The starting design was a nanobody of 115 residues, modelled against a DUF6566 family protein from Burkholderia gladioli.

Target sequence: MTMSLKTHVDEFEGCEITVKLTQFSHGGKWTVEVAVSQGERRFPPFVDRDHSYATEDEARNAGVQIGRNLIRGINGK

Starting nanobody: QVQLQESGGGLVQAGGSLRLSCAVSGIIISLFHSYWYRQAPGKQRELVAIITRRGVTTYADSAKGRFTISRDNTKNTVYLQMDNLKPEDTAVYYCNAFRTSKAYWGQGTQVTVSS

The two are predicted to dock like this:
């Protein structure tokens, strides 16, 4: 079993985006889970169960954009 | 042209229910992640519920057990069923659709919950 779990953290407009990247088999596709926080404030997570990204970089980019969209929504932009 | 149009808001007594609709034209809503946000007077806008393109749902702690987000792909519409409403649920509710780098917003619908 060669499952990979990676975490990427990004900061955007005073919020922290945590992107959890999971590859369930070596050379397989990646899934994304996104959590946003603002200090002690917690938000519902975005969980993507079946969307597959071919590379870690594509998954990370997608997760960051999802998180930034959530933050733009919170900040009214 | 893409349009998201919220409806179903109004005045309701505490303990009551409302169903919000977000009618969508110009895109196929099932290809997007969809969200309900709300903003009460004098407060920061907050994320209430998510339904992903695949149909996975998550909720703010304030909404869990009382609100249900859903999508009807044949009507190209996203819903928020709100039960056991409380005065603190009073806000303008907005729907949002997002995919890749494109985001679309509705204009909002007012929900007022009297005690």
């Amino acid at each position: 079993m060669t499952m990979s779990l990676k975490t990427h953290v990004d900061e955007f407009e005073g919020c922290e985006i945590t992107v959890k990247l999971t590859q369930f088999s070596h050379g397989g596709k990646w899934t994304v889970e996104v959590a946003v926080s603002q200090g002690e404030r917690r938000f519902p997570p975005f969980v993507d169960r079946d969307h597959s990204y071919a590379t870690e970089d594509e998954a990370r980019n997608a997760g960051v954009q999802i998180g930034r969209n959530l933050i733009r929504g919170i900040n009214g932009k | 042209q893409v349009q998201l149009q919220e409806s179903g808001g109004g005045l309701v007594q505490a303990g009551g229910s409302l169903r919000l609709s977000c009618a969508v034209s110009g895109i196929i809503i099932s290809l997007f992640h969809s969200y309900w946000y709300r903003q009460a007077p004098g407060k920061q806008r907050e994320l209430v519920a998510i339904i992903t393109r695949r149909g996975v749902t998550t909720y703010a702690d304030s909404a869990k057990g009382r609100f249900t987000i859903s999508r009807d792909n044949t009507k190209n519409t996203v819903y928020l069923q709100m039960d056991n409403l409380k005065p603190e649920d009073t806000a303008v509710y907005y729907c949002n659709a997002f995919r890749t780098s494109k985001a679309y917003w509705g204009q909002g619908t007012q929900v007022t919950v009297s005690s």

Residues are numbered sequentially along each chain, not by an antibody scheme. All structures and changes in binding described here were predicted by computation, and none was measured.

The nanobody used its framework as well as its CDR loops. Its Tyr35, Tyr37, Asn96, Phe98 and Trp105 lay along a target helix bearing Gln65, Ile66, Asn69, Leu70, Gly73 and Ile74. CDR2 followed a target loop from Pro44 to Asp50, with binder Ile50 and Thr52 against the ring of target Phe46. Binder His33, in CDR1, touched both loop and helix.

## Trial 1: Y35W, R54V, N96D, F98Y

The starting design was the first template, the running best on which substitutions were made. Its Tyr35 touched target Leu70, and its Arg54 formed a salt bridge with target Asp50. Its Asn96 hydrogen-bonded to target Asn69, while its Phe98 covered target Gln65, Ile66 and Asn69. Given these four substitutions, the binder was predicted to bind far worse.

Binder Trp35 additionally reached target Phe46, and the salt bridge passed to binder Arg53, but Asp96 made no stable contact and Tyr98 left target Gln65. A weaker hold on the helix may have outweighed the gains.

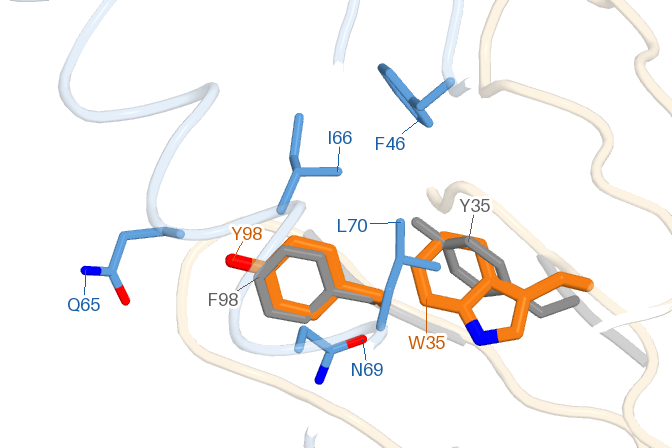
Binder F98Y and Y35W are shown with old side chains in gray, new ones in orange, and target Phe46, Gln65, Ile66, Asn69 and Leu70 in blue. In every panel, a dashed line is a polar contact in that particular model; a bond that most other predictions lack is treated as absent in the text.

## Trial 2: H33L, F98L

Leucine replaced two binder rings: His33, against target Phe46 and Ile66, and Phe98, on the helix. With both substitutions applied, predicted binding was greatly reduced.

The variant could not be placed reliably on the target. Flat rings may have fitted these surfaces better than branched leucines.

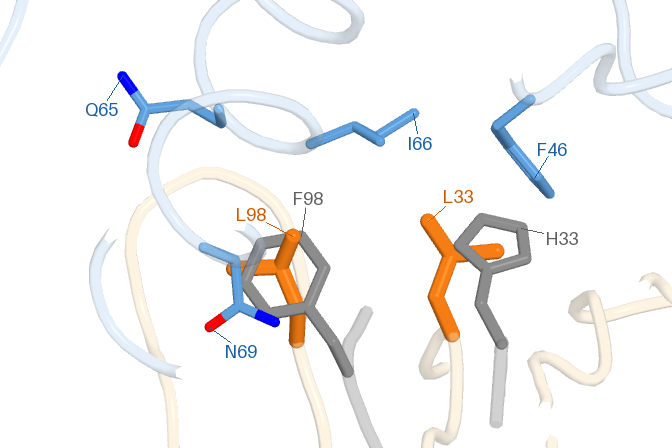
Binder F98L and H33L appear with target Phe46, Gln65, Ile66 and Asn69.

## Trial 3: I50V, R54H, V56E, T58D

In CDR2, Ile50 touched target Pro44 and Phe46, Arg54 paired with target Asp50, Val56 met target Val47, and Thr58 hydrogen-bonded to the backbone of target Pro45. The variant showed much weaker computed binding.

No dependable arrangement emerged. Two new carboxylates were plausibly unwelcome along a target loop already carrying Asp48 and Asp50.

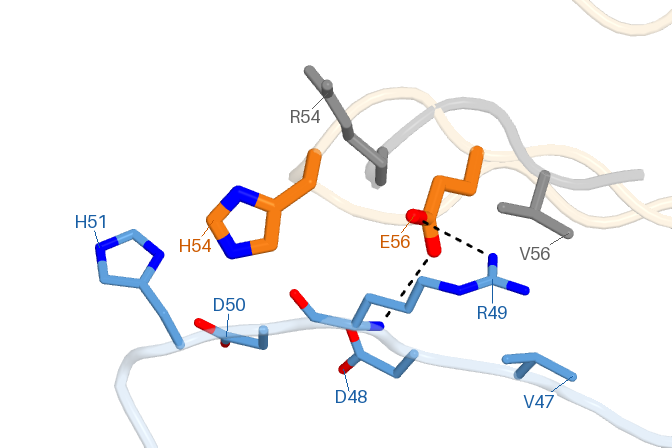
Binder R54H and V56E appear beside the target stretch from Val47 to His51.

## Trial 4: Y35F, I50V, Y59R, T100I

Binder Tyr35 rested on target Leu70, and binder Ile50 on target Pro44 and Phe46. Binder Tyr59 and Thr100 only grazed target Pro44 and Gln65, respectively. Together the substitutions compromised predicted affinity.

Binder Phe35 added contact with target Phe46, but the shorter Val50 lost target Pro44. Binder Tyr37 also lost its hydrogen bond to the target Leu70 backbone and its contact with target Ile74, suggesting a looser fit overall.

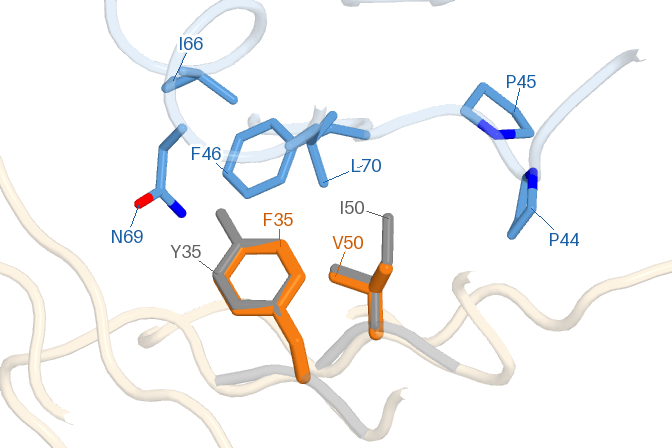
Binder Y35F and I50V are drawn with target residues including Pro44, Phe46 and Leu70.

## Trial 5: T58V, N96L, F98I, A103Y

Binder Thr58 and Asn96 hydrogen-bonded to target Pro45 and Asn69, respectively. In CDR3, Phe98 lay on the helix and Ala103 brushed target Asn69. The substitutions sharply reduced modelled affinity.

The structure of the complex was uncertain. Valine and leucine side chains cannot form the original hydrogen bonds, which may have contributed.

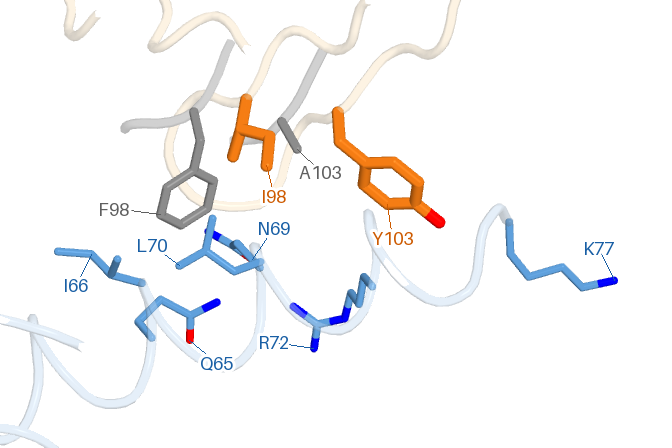
Binder F98I and A103Y are drawn with target residues including Gln65, Asn69 and Arg72.

## Trial 6: H33Y, N96V

Binder His33 sat against target Phe46 and Ile66, and binder Asn96 bonded to target Asn69. Versus the template, this pair was predicted to bind far worse.

No trustworthy binding mode was found. Crowding by the larger ring and loss of the polar amide were both possible causes.

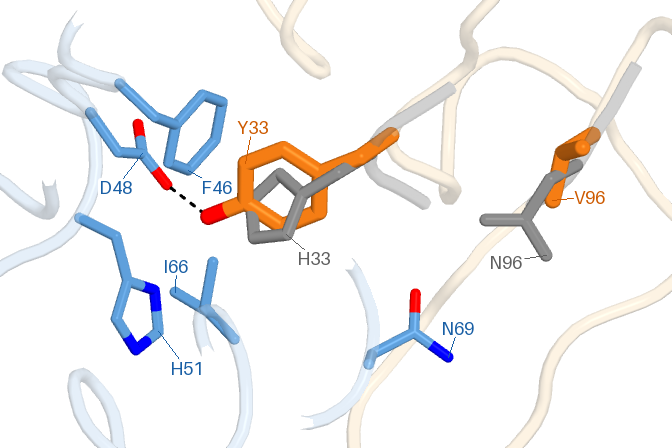
Binder H33Y and N96V appear with target Phe46, Asp48, His51, Ile66 and Asn69.

## Trial 7: R54G, F98Y

Binder Arg54 made the salt bridge to target Asp50, and binder Phe98 covered target Gln65, Ile66 and Asn69. Given these substitutions, the binder was expected to bind better, and the variant became the template.

Binder Tyr98 kept the ring's contacts and added a hydrogen bond to the backbone of target Gln65. Binder Gly54 hardly reached target Asp50, and binder Asn96 lost its bond to target Asn69, so neither original interaction seemed essential. The new hydroxyl or a more flexible CDR2 may have helped, although F98Y had not been enough in trial 1.

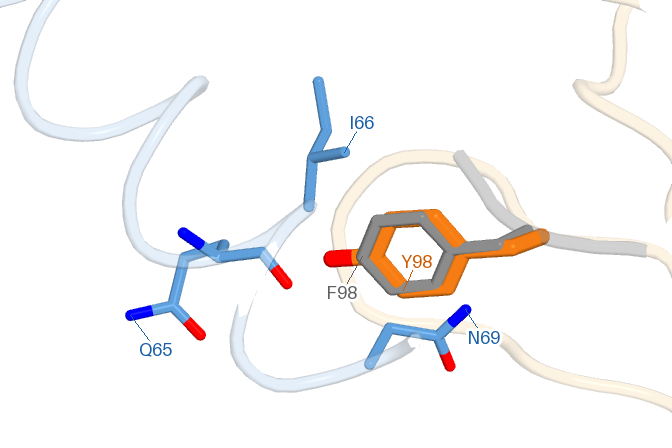
Binder F98Y is shown with target Gln65, Ile66 and Asn69.

## Trial 8: Y35V, T52I, T58W, Y59L

The new template's Tyr35, Thr52 and Thr58 met target Leu70, Phe46 and Pro45, respectively, and its Tyr59 skimmed target Pro44. With all four replaced, modelled binding fell steeply.

New contacts could not be assigned with confidence. Tryptophan at binder position 58 removed a hydrogen-bonding hydroxyl and may have been too bulky so near the target backbone.

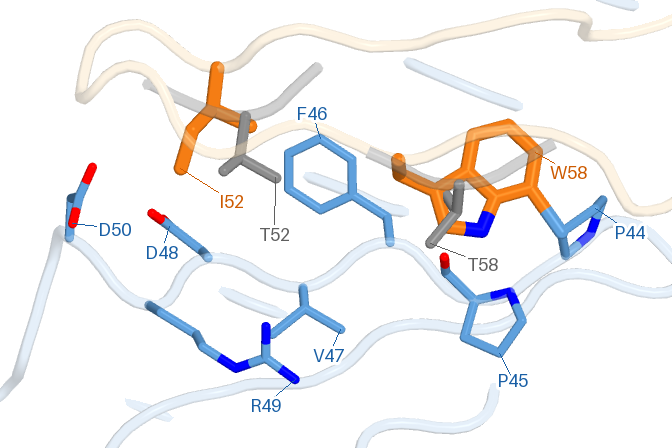
Binder T52I and T58W appear along the target loop from Pro44 to Asp50.

## Trial 9: H33N, S34M, V56T, A103G

Binder His33 and Val56 touched target Phe46 and Val47, respectively. Binder Ser34 had no lasting contact, and Ala103 only brushed target Asn69. The variant showed essentially unchanged predicted binding, and the template was kept.

Binder Asn33 and Thr56 preserved the old contacts, while Met34 and Gly103 made no stable ones. Binder Trp105 gained target Gly76, but binder Tyr98 lost its bond to target Gln65 and its contact with Ile66. These shifts may have cancelled out.

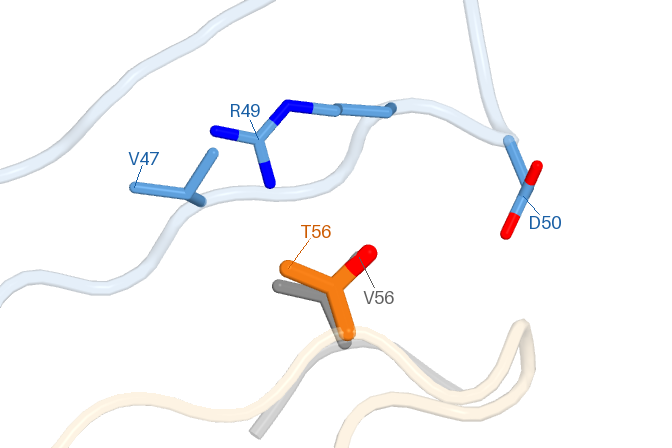
Binder V56T is shown with target Val47, Arg49 and Asp50.

## Trial 10: H33F, T52I, Y59W, A103L

Binder His33 and Thr52 both leaned on target Phe46, while binder Tyr59 and Ala103 lay at the margins of the interface. This combination severely compromised computed affinity.

The variant found no convincing position. Every replacement was larger, and overfilling the space around target Phe46 was a plausible cause.

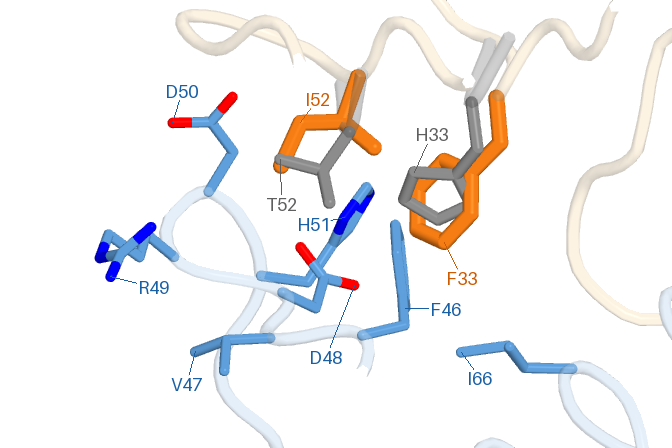
Binder H33F and T52I are drawn with target residues including Phe46, Asp48 and Ile66.

## Trial 11: H33Y, V56G, T58N, Y59F

Binder His33, Val56 and Thr58 lay against target Phe46, Val47 and Pro45, respectively, with binder Tyr59 just reaching target Pro44. The substitutions greatly reduced predicted affinity.

Binder Tyr33 gained target Ile66 and a hydrogen bond to target Asp48. However, Gly56 lost target Val47, Asn58 kept only its hydrogen bond to target Pro45, and binder Leu47 left target Leu70. Extra contacts at one position apparently could not offset the packing lost elsewhere.

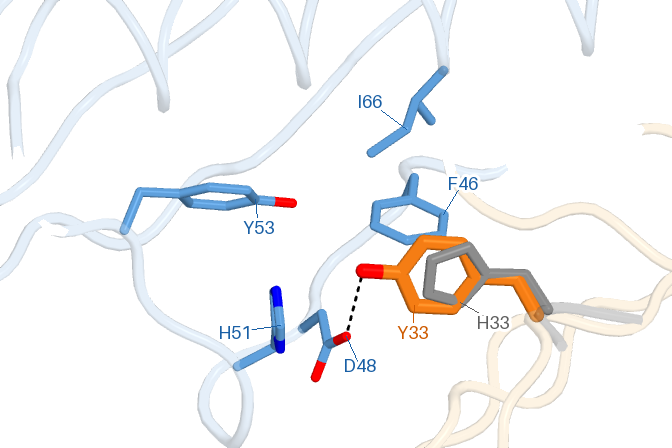
Binder H33Y appears with target Phe46, Asp48, His51, Tyr53 and Ile66.

## Trial 12: H33W, I50V

Binder His33 and Ile50 shared target Phe46, and Ile50 also touched target Pro44. Versus the template, the variant was computed to bind much worse.

Its placement was unresolved. Tryptophan may have crowded the site, while valine may have fallen short of target Pro44, as it did in trial 4.

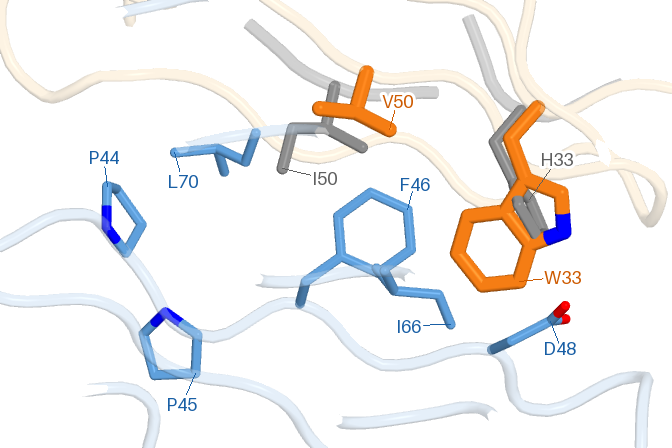
Binder H33W and I50V are drawn with target residues including Pro44, Phe46 and Ile66.

## Trial 13: H33G, I50L, G54K, Y59F

Binder His33 and Ile50 pressed against target Phe46, whereas binder Gly54 and Tyr59 scarcely met the loop. Given these substitutions, the binder was expected to bind far worse.

No reliable complex resulted. Removing one side chain and moving the branch point of another could have spoiled the fit around target Phe46.

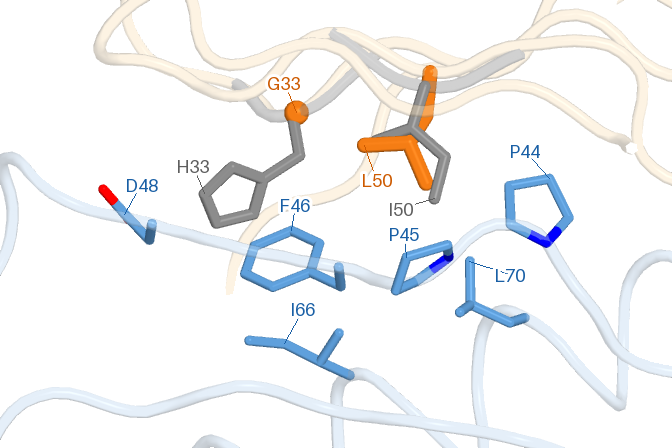
Binder I50L and H33G are overlaid on the template's pose, near target Pro44, Phe46 and Ile66.

## Trial 14: R53F, G54Y, V56L, Y98D

In the template, Arg53 and Gly54 grazed target His51 and Asp50, respectively, Val56 touched target Val47, and Tyr98 lay on the helix, bonded to target Gln65. With these replaced, predicted binding was much reduced.

The new geometry remained in doubt. A short, charged aspartate was probably a poor substitute for a ring covering target Ile66, and the added bulk in CDR2 may also have hurt.

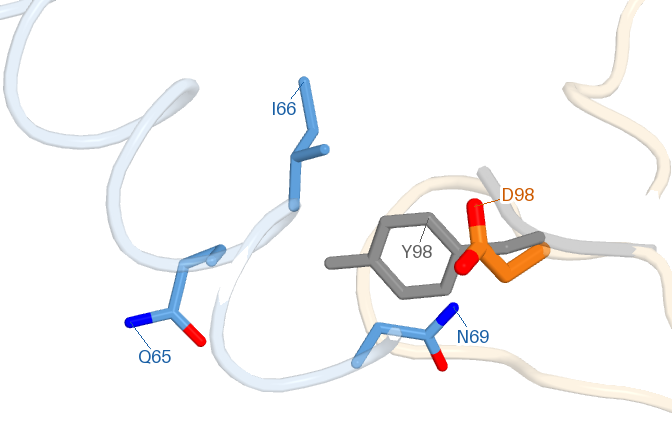
Binder Y98D is overlaid on the template's pose, with target Gln65, Ile66 and Asn69.

## Trial 15: Y35R, T52E

Binder Tyr35 and Thr52 contacted target Leu70 and Phe46, respectively. The variant showed far poorer modelled binding.

It had no well-defined position on the target. Both substitutions put charges where the template met hydrophobic side chains, and stripping water from those charges was likely costly.

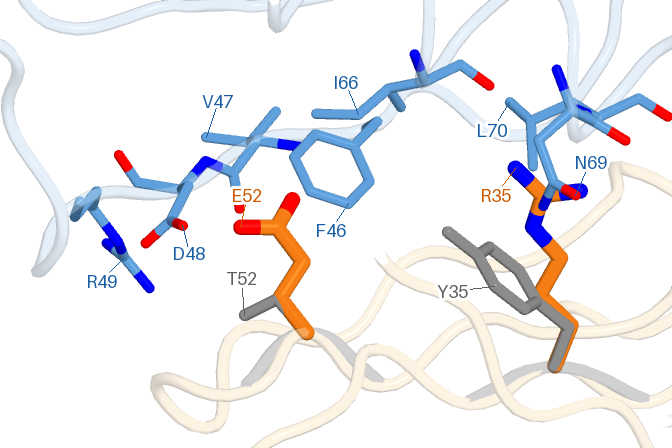
Binder Y35R and T52E are laid onto the template's pose, near target Phe46, Asp48 and Leu70.

## Trial 16: Y35W, Y59F, N96M, Y98K

Binder Tyr35 and Tyr98 rested on the helix, while binder Tyr59 and Asn96 lightly touched target Pro44 and Asn69, respectively. The set heavily compromised expected affinity.

There was no credible structure to inspect. A larger ring at binder position 35 and the loss of one at 98 may have disrupted the surface facing the helix.

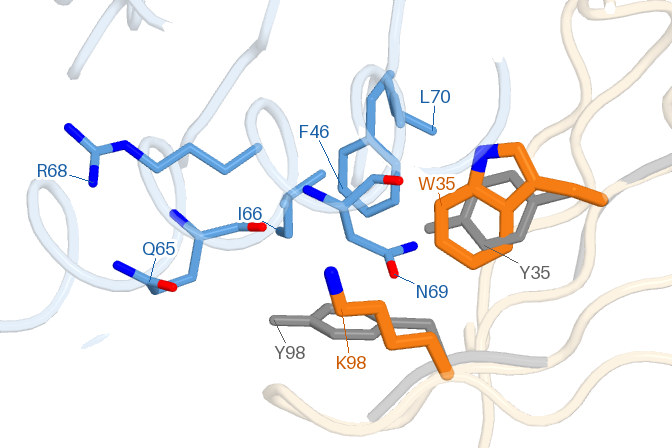
Binder Y98K and Y35W are laid onto the template's pose, near target Gln65, Arg68, Asn69 and Leu70.

## Trial 17: Y35H, I50L, T52F, Y98G

Binder Tyr35 and Tyr98 held the helix, and binder Ile50 and Thr52 met target Phe46. The substitutions reduced computed affinity by a wide margin.

The binding mode was unclear. Glycine left no side chain to cover target Ile66, and phenylalanine may have crowded the loop, disturbing both halves of the site.

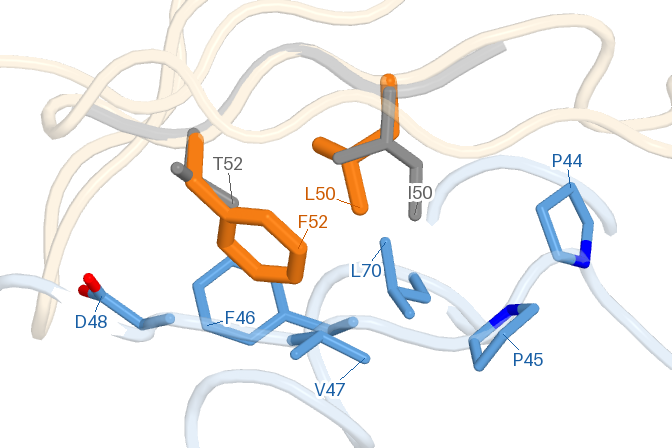
Binder T52F and I50L are overlaid on the template's pose, with target Pro44 through Asp48 and Leu70.

## Trial 18: T52S, R53S, V56T, A103G

Binder Thr52 and Val56 touched target Phe46 and Val47, while binder Arg53 and Ala103 only skimmed target His51 and Asn69, respectively. Versus the template, the variant was predicted to bind better, and all four substitutions were carried forward.

Binder Ser52, Ser53 and the Gly54 backbone now hydrogen-bonded to target Asp48, and binder Thr56 bonded to the backbone of target Arg49. Binder His33 regained target Ile66, although the Tyr37 bond and Leu47 contact from the binder to target Leu70 were lost. Small hydroxyl side chains probably let CDR2 close around the carboxylate. V56T and A103G had brought no net gain in trial 9, which pointed to a role for the serines without isolating it.

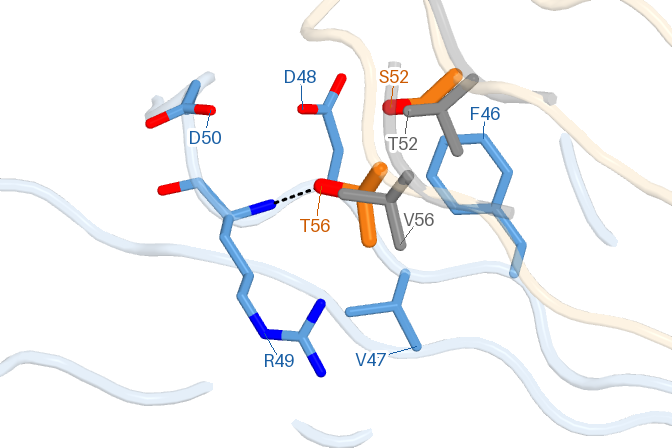
Binder V56T and T52S appear along the target loop from Phe46 to Asp50.

## Trial 19: H33N, T58S, T100G, S101T

Binder His33 touched target Phe46 and Ile66, and binder Thr58 bonded to target Pro45 and touched target Val47. In CDR3, Thr100 grazed target Gln65 and Ser101 had no stable contact. Given these substitutions, the binder was predicted to bind better, and the variant became the template.

Binder Asn33 kept only target Phe46, Ser58 retained the bond to target Pro45, and the Gly100 backbone bonded to target Asn69. Binder Tyr98 left target Gln65 and bonded to the backbone of target Lys77, while binder Tyr37 recovered its bond to target Leu70. Glycine may have allowed CDR3 to settle differently, though no substitution was tested alone.

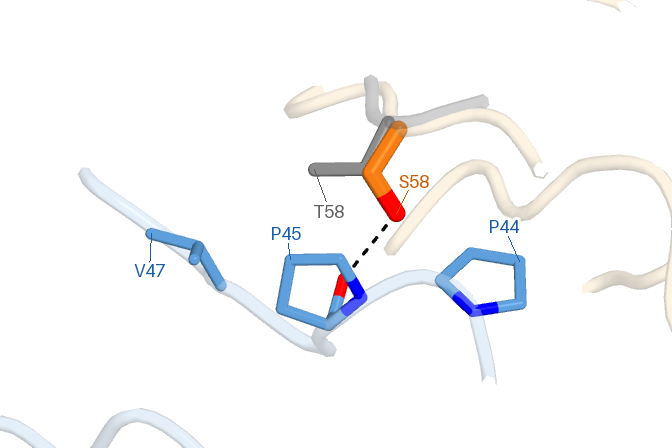
Binder T58S is shown with target Pro44, Pro45 and Val47.

## The resulting design

The trial 19 variant was the best overall, with predicted binding far better than at the start. It carried H33N, T52S, R53S, R54G, V56T, T58S, F98Y, T100G, S101T and A103G, and its interface was modelled with confidence.

Final sequence: QVQLQESGGGLVQAGGSLRLSCAVSGIIISLFNSYWYRQAPGKQRELVAIISSGGTTSYADSAKGRFTISRDNTKNTVYLQMDNLKPEDTAVYYCNAYRGTKGYWGQGTQVTVSS

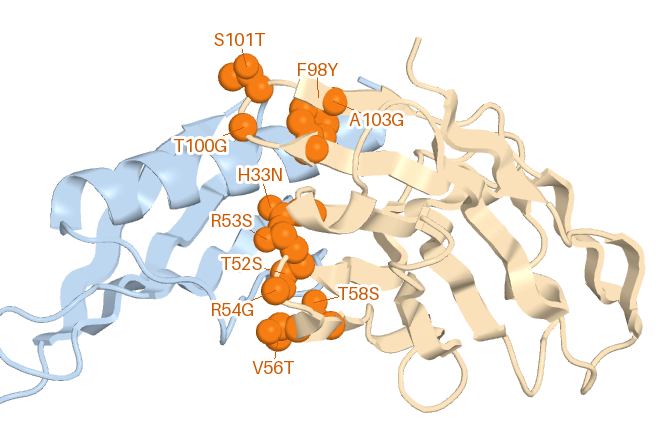
The whole final complex shows the target in pale blue, the binder in pale orange, and side chains that differ from the start as orange spheres.

## What this target wants from a binder

The predictions favored a closely fitted hydrophobic center, with binder Ile50 against target Pro44 and Phe46 and binder Tyr35 against target Leu70. Every variant that changed either binder residue fared worse, though substitutions always came in groups, so individual preferences remain inferences. The binder's framework residues Tyr37, Gln44, Arg45 and Trp105, never varied, held the end of the helix and the target's tail.

Along the target loop, the predictions favored small hydrogen-bonding residues: binder Ser52, Ser53 and Gly54 around target Asp48, with Thr56 and a serine or threonine at binder position 58 addressing the target backbone. Histidine or asparagine suited binder position 33. CDR3 did best with an aromatic ring at 98, preferably tyrosine, and a glycine at 100 whose backbone could reach target Asn69.

The predictions disfavored variants with large hydrophobic residues at binder positions 33, 52 or 58, a replacement for Asn96, or no ring at 98. They also argued against placing charges on target Phe46 and Leu70, or acidic side chains along the target's already acidic loop.